Mutating a minibinder against acyl carrier protein

The target was the acyl carrier protein of Nitrosomonas marina: MSANKVVKGILSEKLGVDRRSIRMESRIGDDLGADSLKYLEIIIALESGLDIRIEDADAEKVVTVRDLLDVVRNEVDLKRQAKAA

The starting binder, our first baseline, was: MREAMIEAVRLSEAKPGPAGARPLIPLYREFLAEIAGQGNERERIQEFLDDLAEIQAEERAEMARRERRHN

This is the structural model for those sequences.
Amino acid sequence: MSANKVVKGILSEKLGVDRRSIRMESRIGDDLGADSLKYLEIIIALESGLDIRIEDADAEKVVTVRDLLDVVRNEVDLKRQAKAA
Amino acid sequence: MREAMIEAVRLSEAKPGPAGARPLIPLYREFLAEIAGQGNERERIQEFLDDLAEIQAEERAEMARRERRHN
């Protein structure tokens, strides 16, 4: 399952928004309605669902769906590289 | 841990959305370290989130009481 699908699925589930309405430029707080606790829940769900650890500094910088996806993809890629080693 | 949770929630309410999560994420990392190896991680994490939600609700109720008192 692609990182894009996982990210959108978790955003849809935790925030109660239609997955099809989520855009890369959507702001997770302002546009999709996440408060701080919901955002923490999203991070926890992503780490569990993808078996990754998102760096605190990276999680803190996220504003948009694109930002979140970029951080998640980077961690998935690093995990894949570590396994191939 | 309870006192740290209250402080982090208060700080998180100062900013909307993901920016408010800045004090919460390190607290969660500390919590994970404390429960490492104990089992039932999923249940313990849910209890942690439930506790944060309870504290958040109390903070918001206190802010609402302040607004009514002023009015």

All structures and binding effects here were predicted rather than measured, so experiments might show otherwise.

1. We begin with Ile25→Phe, in the binder's second helix, where isoleucine rested against target Asp56. The mutation was predicted to be neutral for binding, and the baseline stood. The ring reached target Tyr39, Leu40, Ile43, Ala59 and Glu60 as well as Asp56, so there seemed to be room for it, but touching more brought no evident gain.

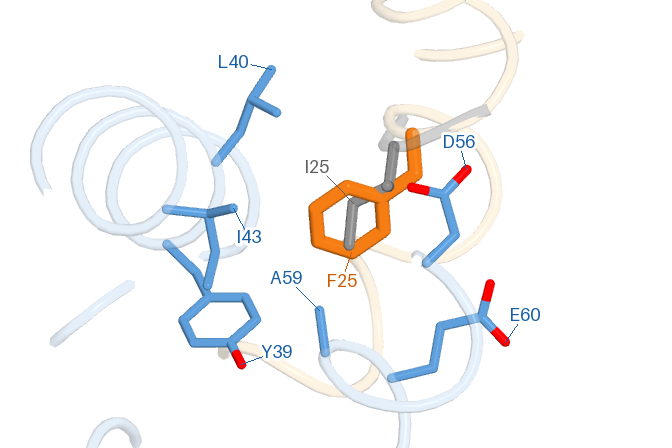
Ile25→Phe, with the old side chain gray, the new one orange, and target Tyr39, Leu40, Ile43, Asp56, Ala59 and Glu60 blue. Each close-up shows one of several predicted models, with close polar atoms joined by dashes; the text follows the consensus of the predictions, so the two can differ.

2. Pro18→Trp replaced a proline, early in the same helix, that lay against target Ile28, Gly29 and Tyr39. All told, this variant was predicted to bind more weakly, and it was dropped. Tryptophan kept Tyr39 but traded the other partners for target Ile43, Ala59 and Glu60. Compact proline probably fitted a spot that the large ring could not.

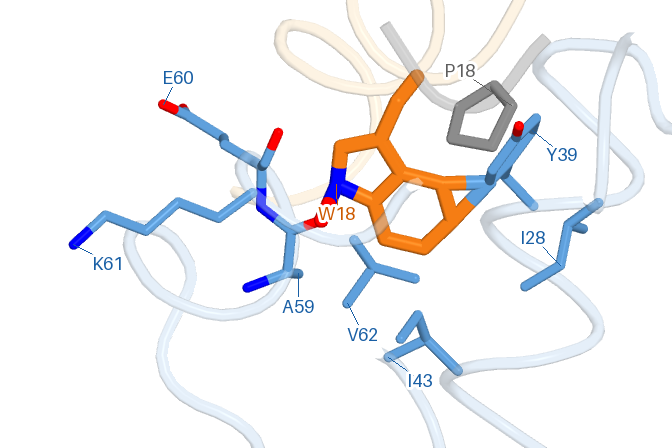
Pro18→Trp among target residues including Ile28, Tyr39, Ile43, Ala59 and Glu60.

3. Arg29→Gln changed a second-helix arginine that formed salt bridges with target Glu47 and Asp56, hydrogen-bonded to the backbone of target Ile54, and leaned on target Arg53 despite their like charges. Had it been adopted, the target would be expected to be held more weakly. Glutamine hydrogen-bonded to Arg53 and Asp56, which apparently did not make up for the lost salt bridges and backbone bond.

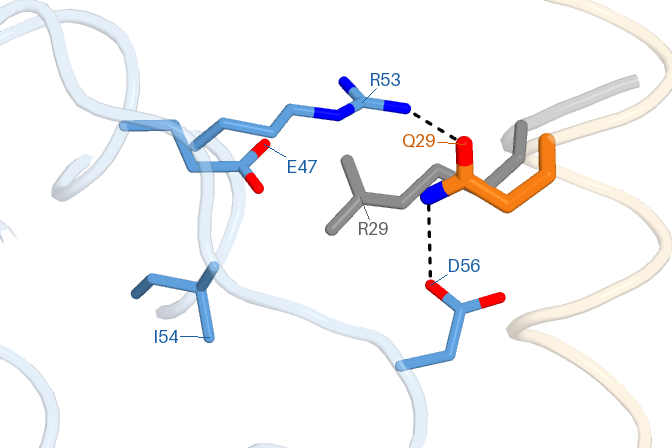
Arg29→Gln beside target Glu47, Arg53, Ile54 and Asp56.

4. Glu30→Val altered the next binder residue, which had no lasting contact with the target. The modelled interface was about as good as that of the baseline, which stayed. Valine found no partner either, suggesting that this charge mattered little.

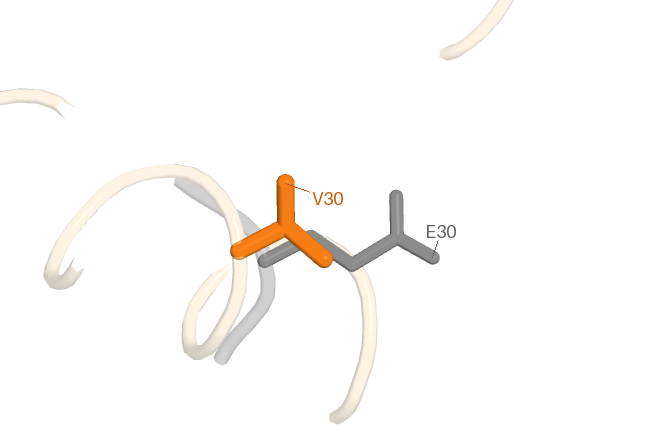
Glu30→Val, with no target residue near enough to draw.

5. Arg29→Lys put a different positive side chain at the binder position that bridged target Glu47 and Asp56. As a result, predicted affinity decreased, and arginine stayed. Lysine preserved both salt bridges and the bond to the target's Ile54 backbone, but no longer lay against target Arg53. Charge alone thus seemed insufficient; arginine's flat, longer-reaching tip may have offered better packing and hydrogen-bond geometry.

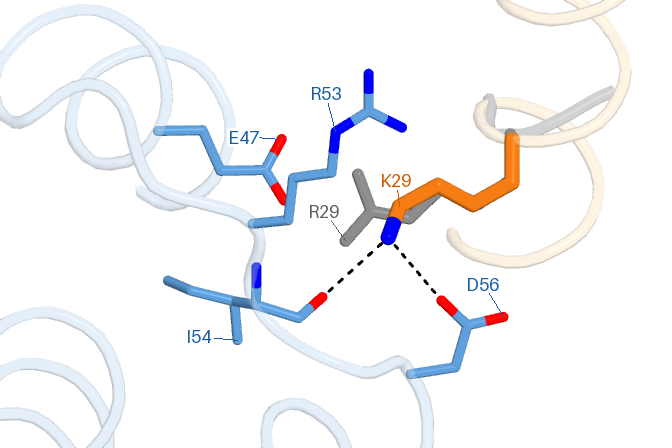
Arg29→Lys beside target Glu47, Arg53, Ile54 and Asp56.

6. Ala21→Val enlarged a second-helix residue nestled against target Ser36 and Tyr39. By prediction it was a wash, and it was not kept. Valine touched target Tyr39, Leu40 and Glu60, while binder Tyr28 and Leu49 both lost touch with Leu40. The extra bulk appeared to redistribute the packing without improving it.

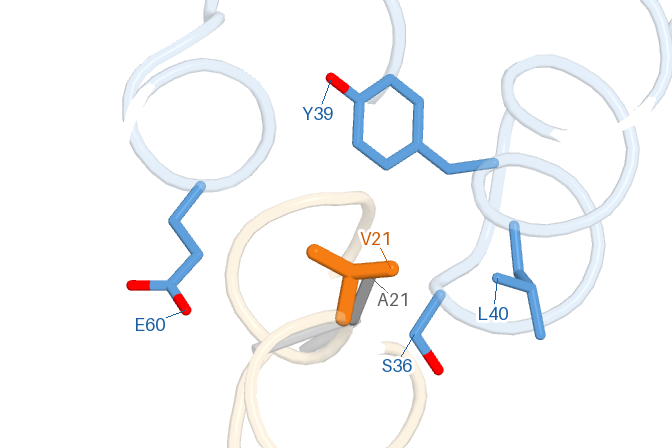
Ala21→Val with target Ser36, Tyr39, Leu40 and Glu60.

7. Arg29→Pro again replaced the binder arginine that engaged target Glu47, Arg53, Ile54 and Asp56. It was computed to be highly unfavorable for binding and was discarded. The variant could not be placed reliably on the target. Besides giving up arginine's interactions, proline probably disturbed the second helix, since it lacks the backbone hydrogen that helical bonding requires.

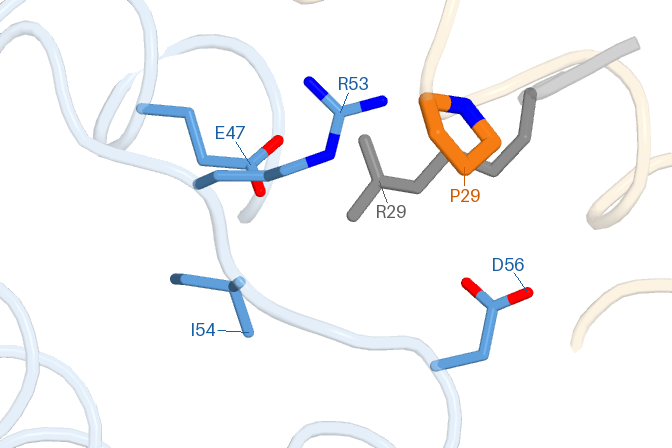
Arg29→Pro, shown with target Glu47, Arg53, Ile54 and Asp56.

8. Leu52→Glu took us to the binder's third helix, where leucine met target Leu37. All told, the variant was predicted to bind far more weakly, and leucine remained. No trustworthy bound arrangement emerged. A plausible cause was the cost of pressing a charge against a nonpolar side chain, on a target face already rich in acids.

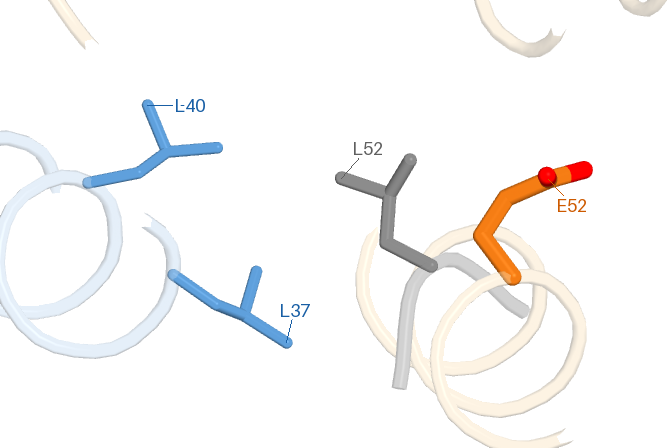
Leu52→Glu laid onto the baseline's pose, with target Leu37 and Leu40.

9. Glu59→Tyr, farther along the third helix, replaced a residue that had no steady partner on the target. With this mutation adopted, the target was expected to be held more tightly, and the variant became the baseline. Tyrosine made no steady contact either, so the contacts did not explain the gain. Removing a negative charge may have eased repulsion from the acidic target.

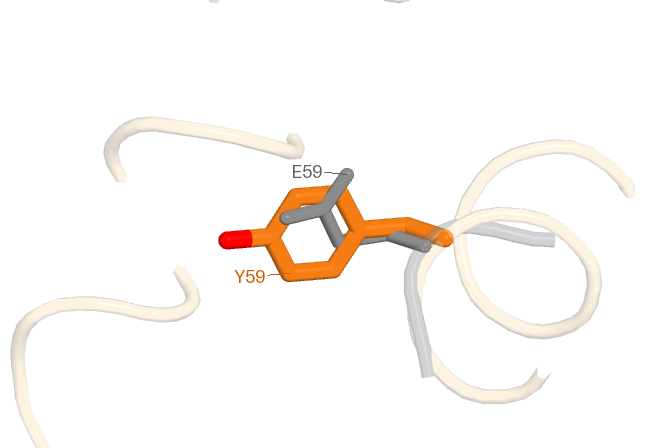
Glu59→Tyr, with no target residue close enough to show.

10. Pro26→Glu, made on that new baseline, changed a second-helix proline that only grazed target Asp56. The modelled interface was better than the baseline's, so Glu26 was carried forward with Tyr59. Glutamate also just brushed Asp56, but binder Leu24 gained contact with target Leu37, while binder Gly17 lost a backbone-to-backbone hydrogen bond with target Ser36. Removing a mid-helix proline perhaps let the helix settle more favorably, even with an added negative charge.

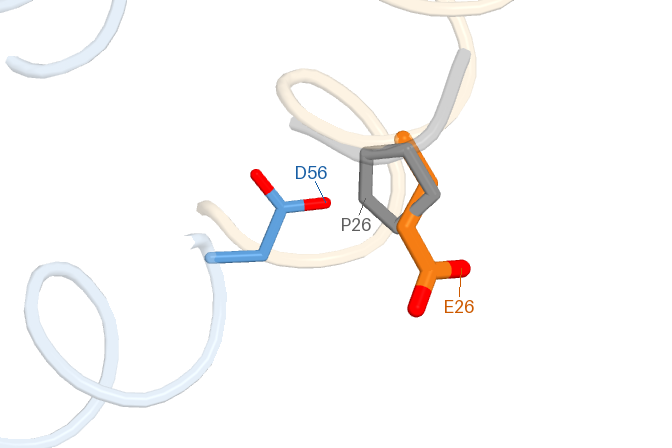
Pro26→Glu near target Asp56.

11. Glu30→Arg reversed the charge at a second-helix position that did not engage the target. Predicted affinity held about level as a result, and the baseline was unchanged. Arginine, like valine before it, formed no lasting contact, which probably explained the tolerance here.

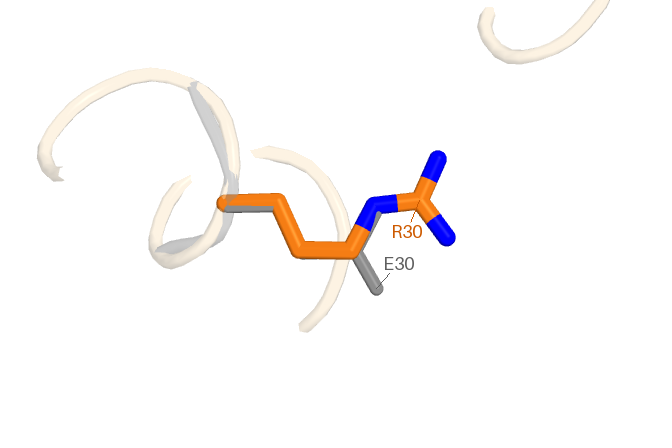
Glu30→Arg, with no target residue within drawing range.

12. Glu47→Arg reversed the charge of the binder's own Glu47, a third-helix residue without a regular target partner. This was likely a wash for predicted binding, and it was left behind. Arginine gained no partner, and simply making the binder more positive did not seem to be enough.

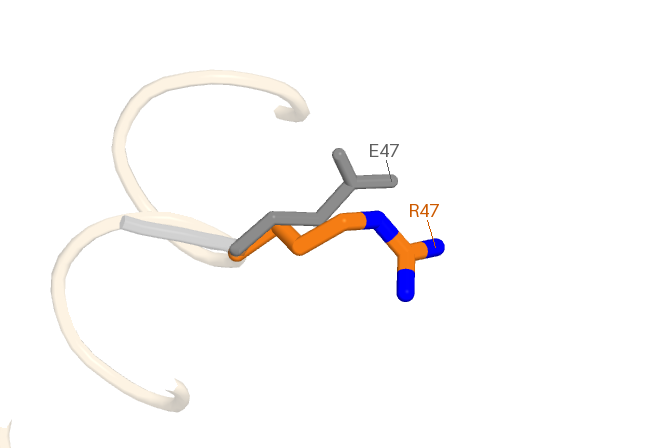
Binder Glu47→Arg, with no target residue near enough to appear.

13. Leu24→Phe enlarged a second-helix residue that sat against target Ser36 and Leu37. It was predicted to be unfavorable for binding and was not retained. The ring kept both partners and added target Leu40, but binder Ser12 lost its hydrogen bond to Ser36, while the backbone of binder Gly17 gained one. The bulk may have shifted the fit around that target serine.

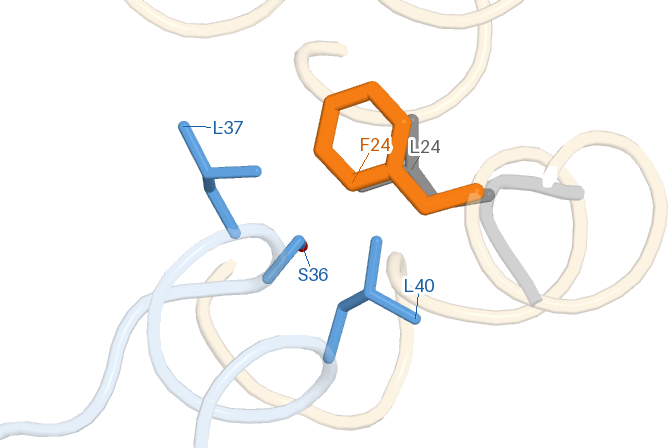
Leu24→Phe against target Ser36, Leu37 and Leu40.

14. Ile45→Tyr replaced a third-helix isoleucine in contact with target Ile44. All told, the variant was computed to bind much more weakly, and the baseline stood. Tyrosine still touched Ile44, but binder Leu49 came away from target Leu40. The larger ring may have wedged the surfaces apart, although this modest change in contacts hardly accounted for so large a drop.

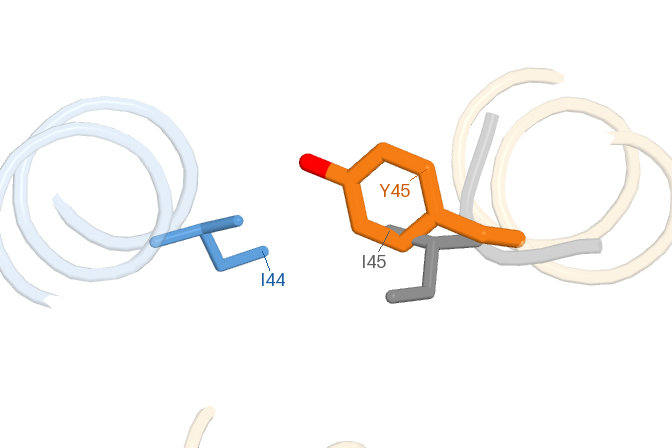
Ile45→Tyr next to target Ile44.

15. Met5→Ala trimmed a first-helix residue that made no persistent contact with the target. Had it been adopted, the target would be expected to be held about equally tightly. Alanine also stayed out of the interface, so the longer side chain seemed to contribute little to binding.

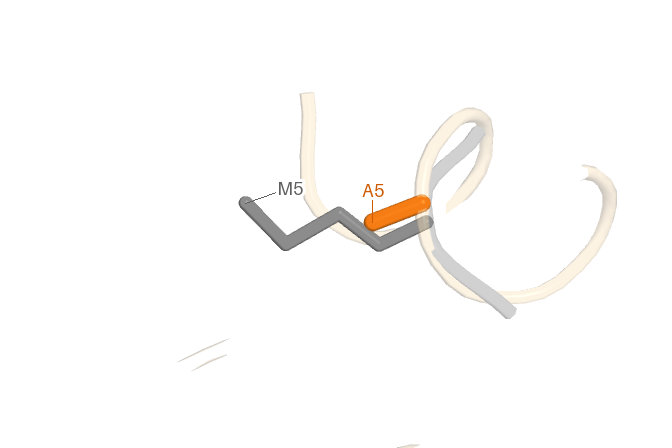
Met5→Ala, with no target residue close enough to include.

16. Leu49→Gln put a polar side chain where a third-helix leucine touched target Leu40, Glu41 and Ile44. The modelled interface was roughly equal to the baseline's, and leucine stayed. Glutamine retained only Ile44, so the contacts left the tolerance unexplained. Perhaps the position was exposed enough for an uncharged amide to remain in water.

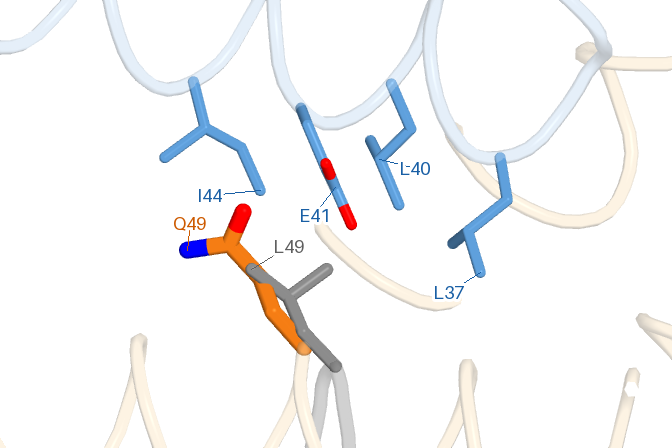
Leu49→Gln with target Leu37, Leu40, Glu41 and Ile44.

The best design overall carried Pro26→Glu and Glu59→Tyr, and was predicted to bind far better than the starting binder, with a confidently modelled interface. Its sequence was: MREAMIEAVRLSEAKPGPAGARPLIELYREFLAEIAGQGNERERIQEFLDDLAEIQAEYRAEMARRERRHN

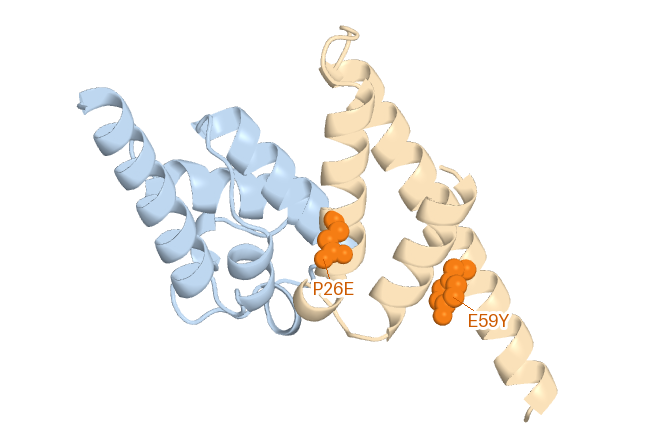
The whole final complex, with the target pale blue, the binder pale orange, and the side chains from Pro26→Glu and Glu59→Tyr as orange spheres.

So what did this target want from a binder? The predictions favored moderately sized nonpolar side chains along the target helix running through Ser36, Leu37, Leu40 and Ile44, notably binder Leu24, Ile45 and Leu52, with compact Pro18 against target Ile28, Gly29 and Tyr39. They also favored arginine at binder position 29, bridging target Glu47 and Asp56, where even lysine fell short.

Other modelled contacts were never tested by mutating the binder residue: Ser12 hydrogen-bonded to target Ser36, Tyr28 covered target Leu40 and Ile44, Gln56 touched target Leu37, and Arg22 and Arg60 paired with target Glu60 and Asp35, respectively. Binder positions 21, 25 and 49 each tolerated the one substitute tried.

The predictions argued against large rings at binder positions 18, 24 and 45, an acid at 52, and proline at 29. They favored preserving the central contacts while placing glutamate instead of proline at 26 and tyrosine instead of glutamate at 59, both positions that touched the target lightly at most.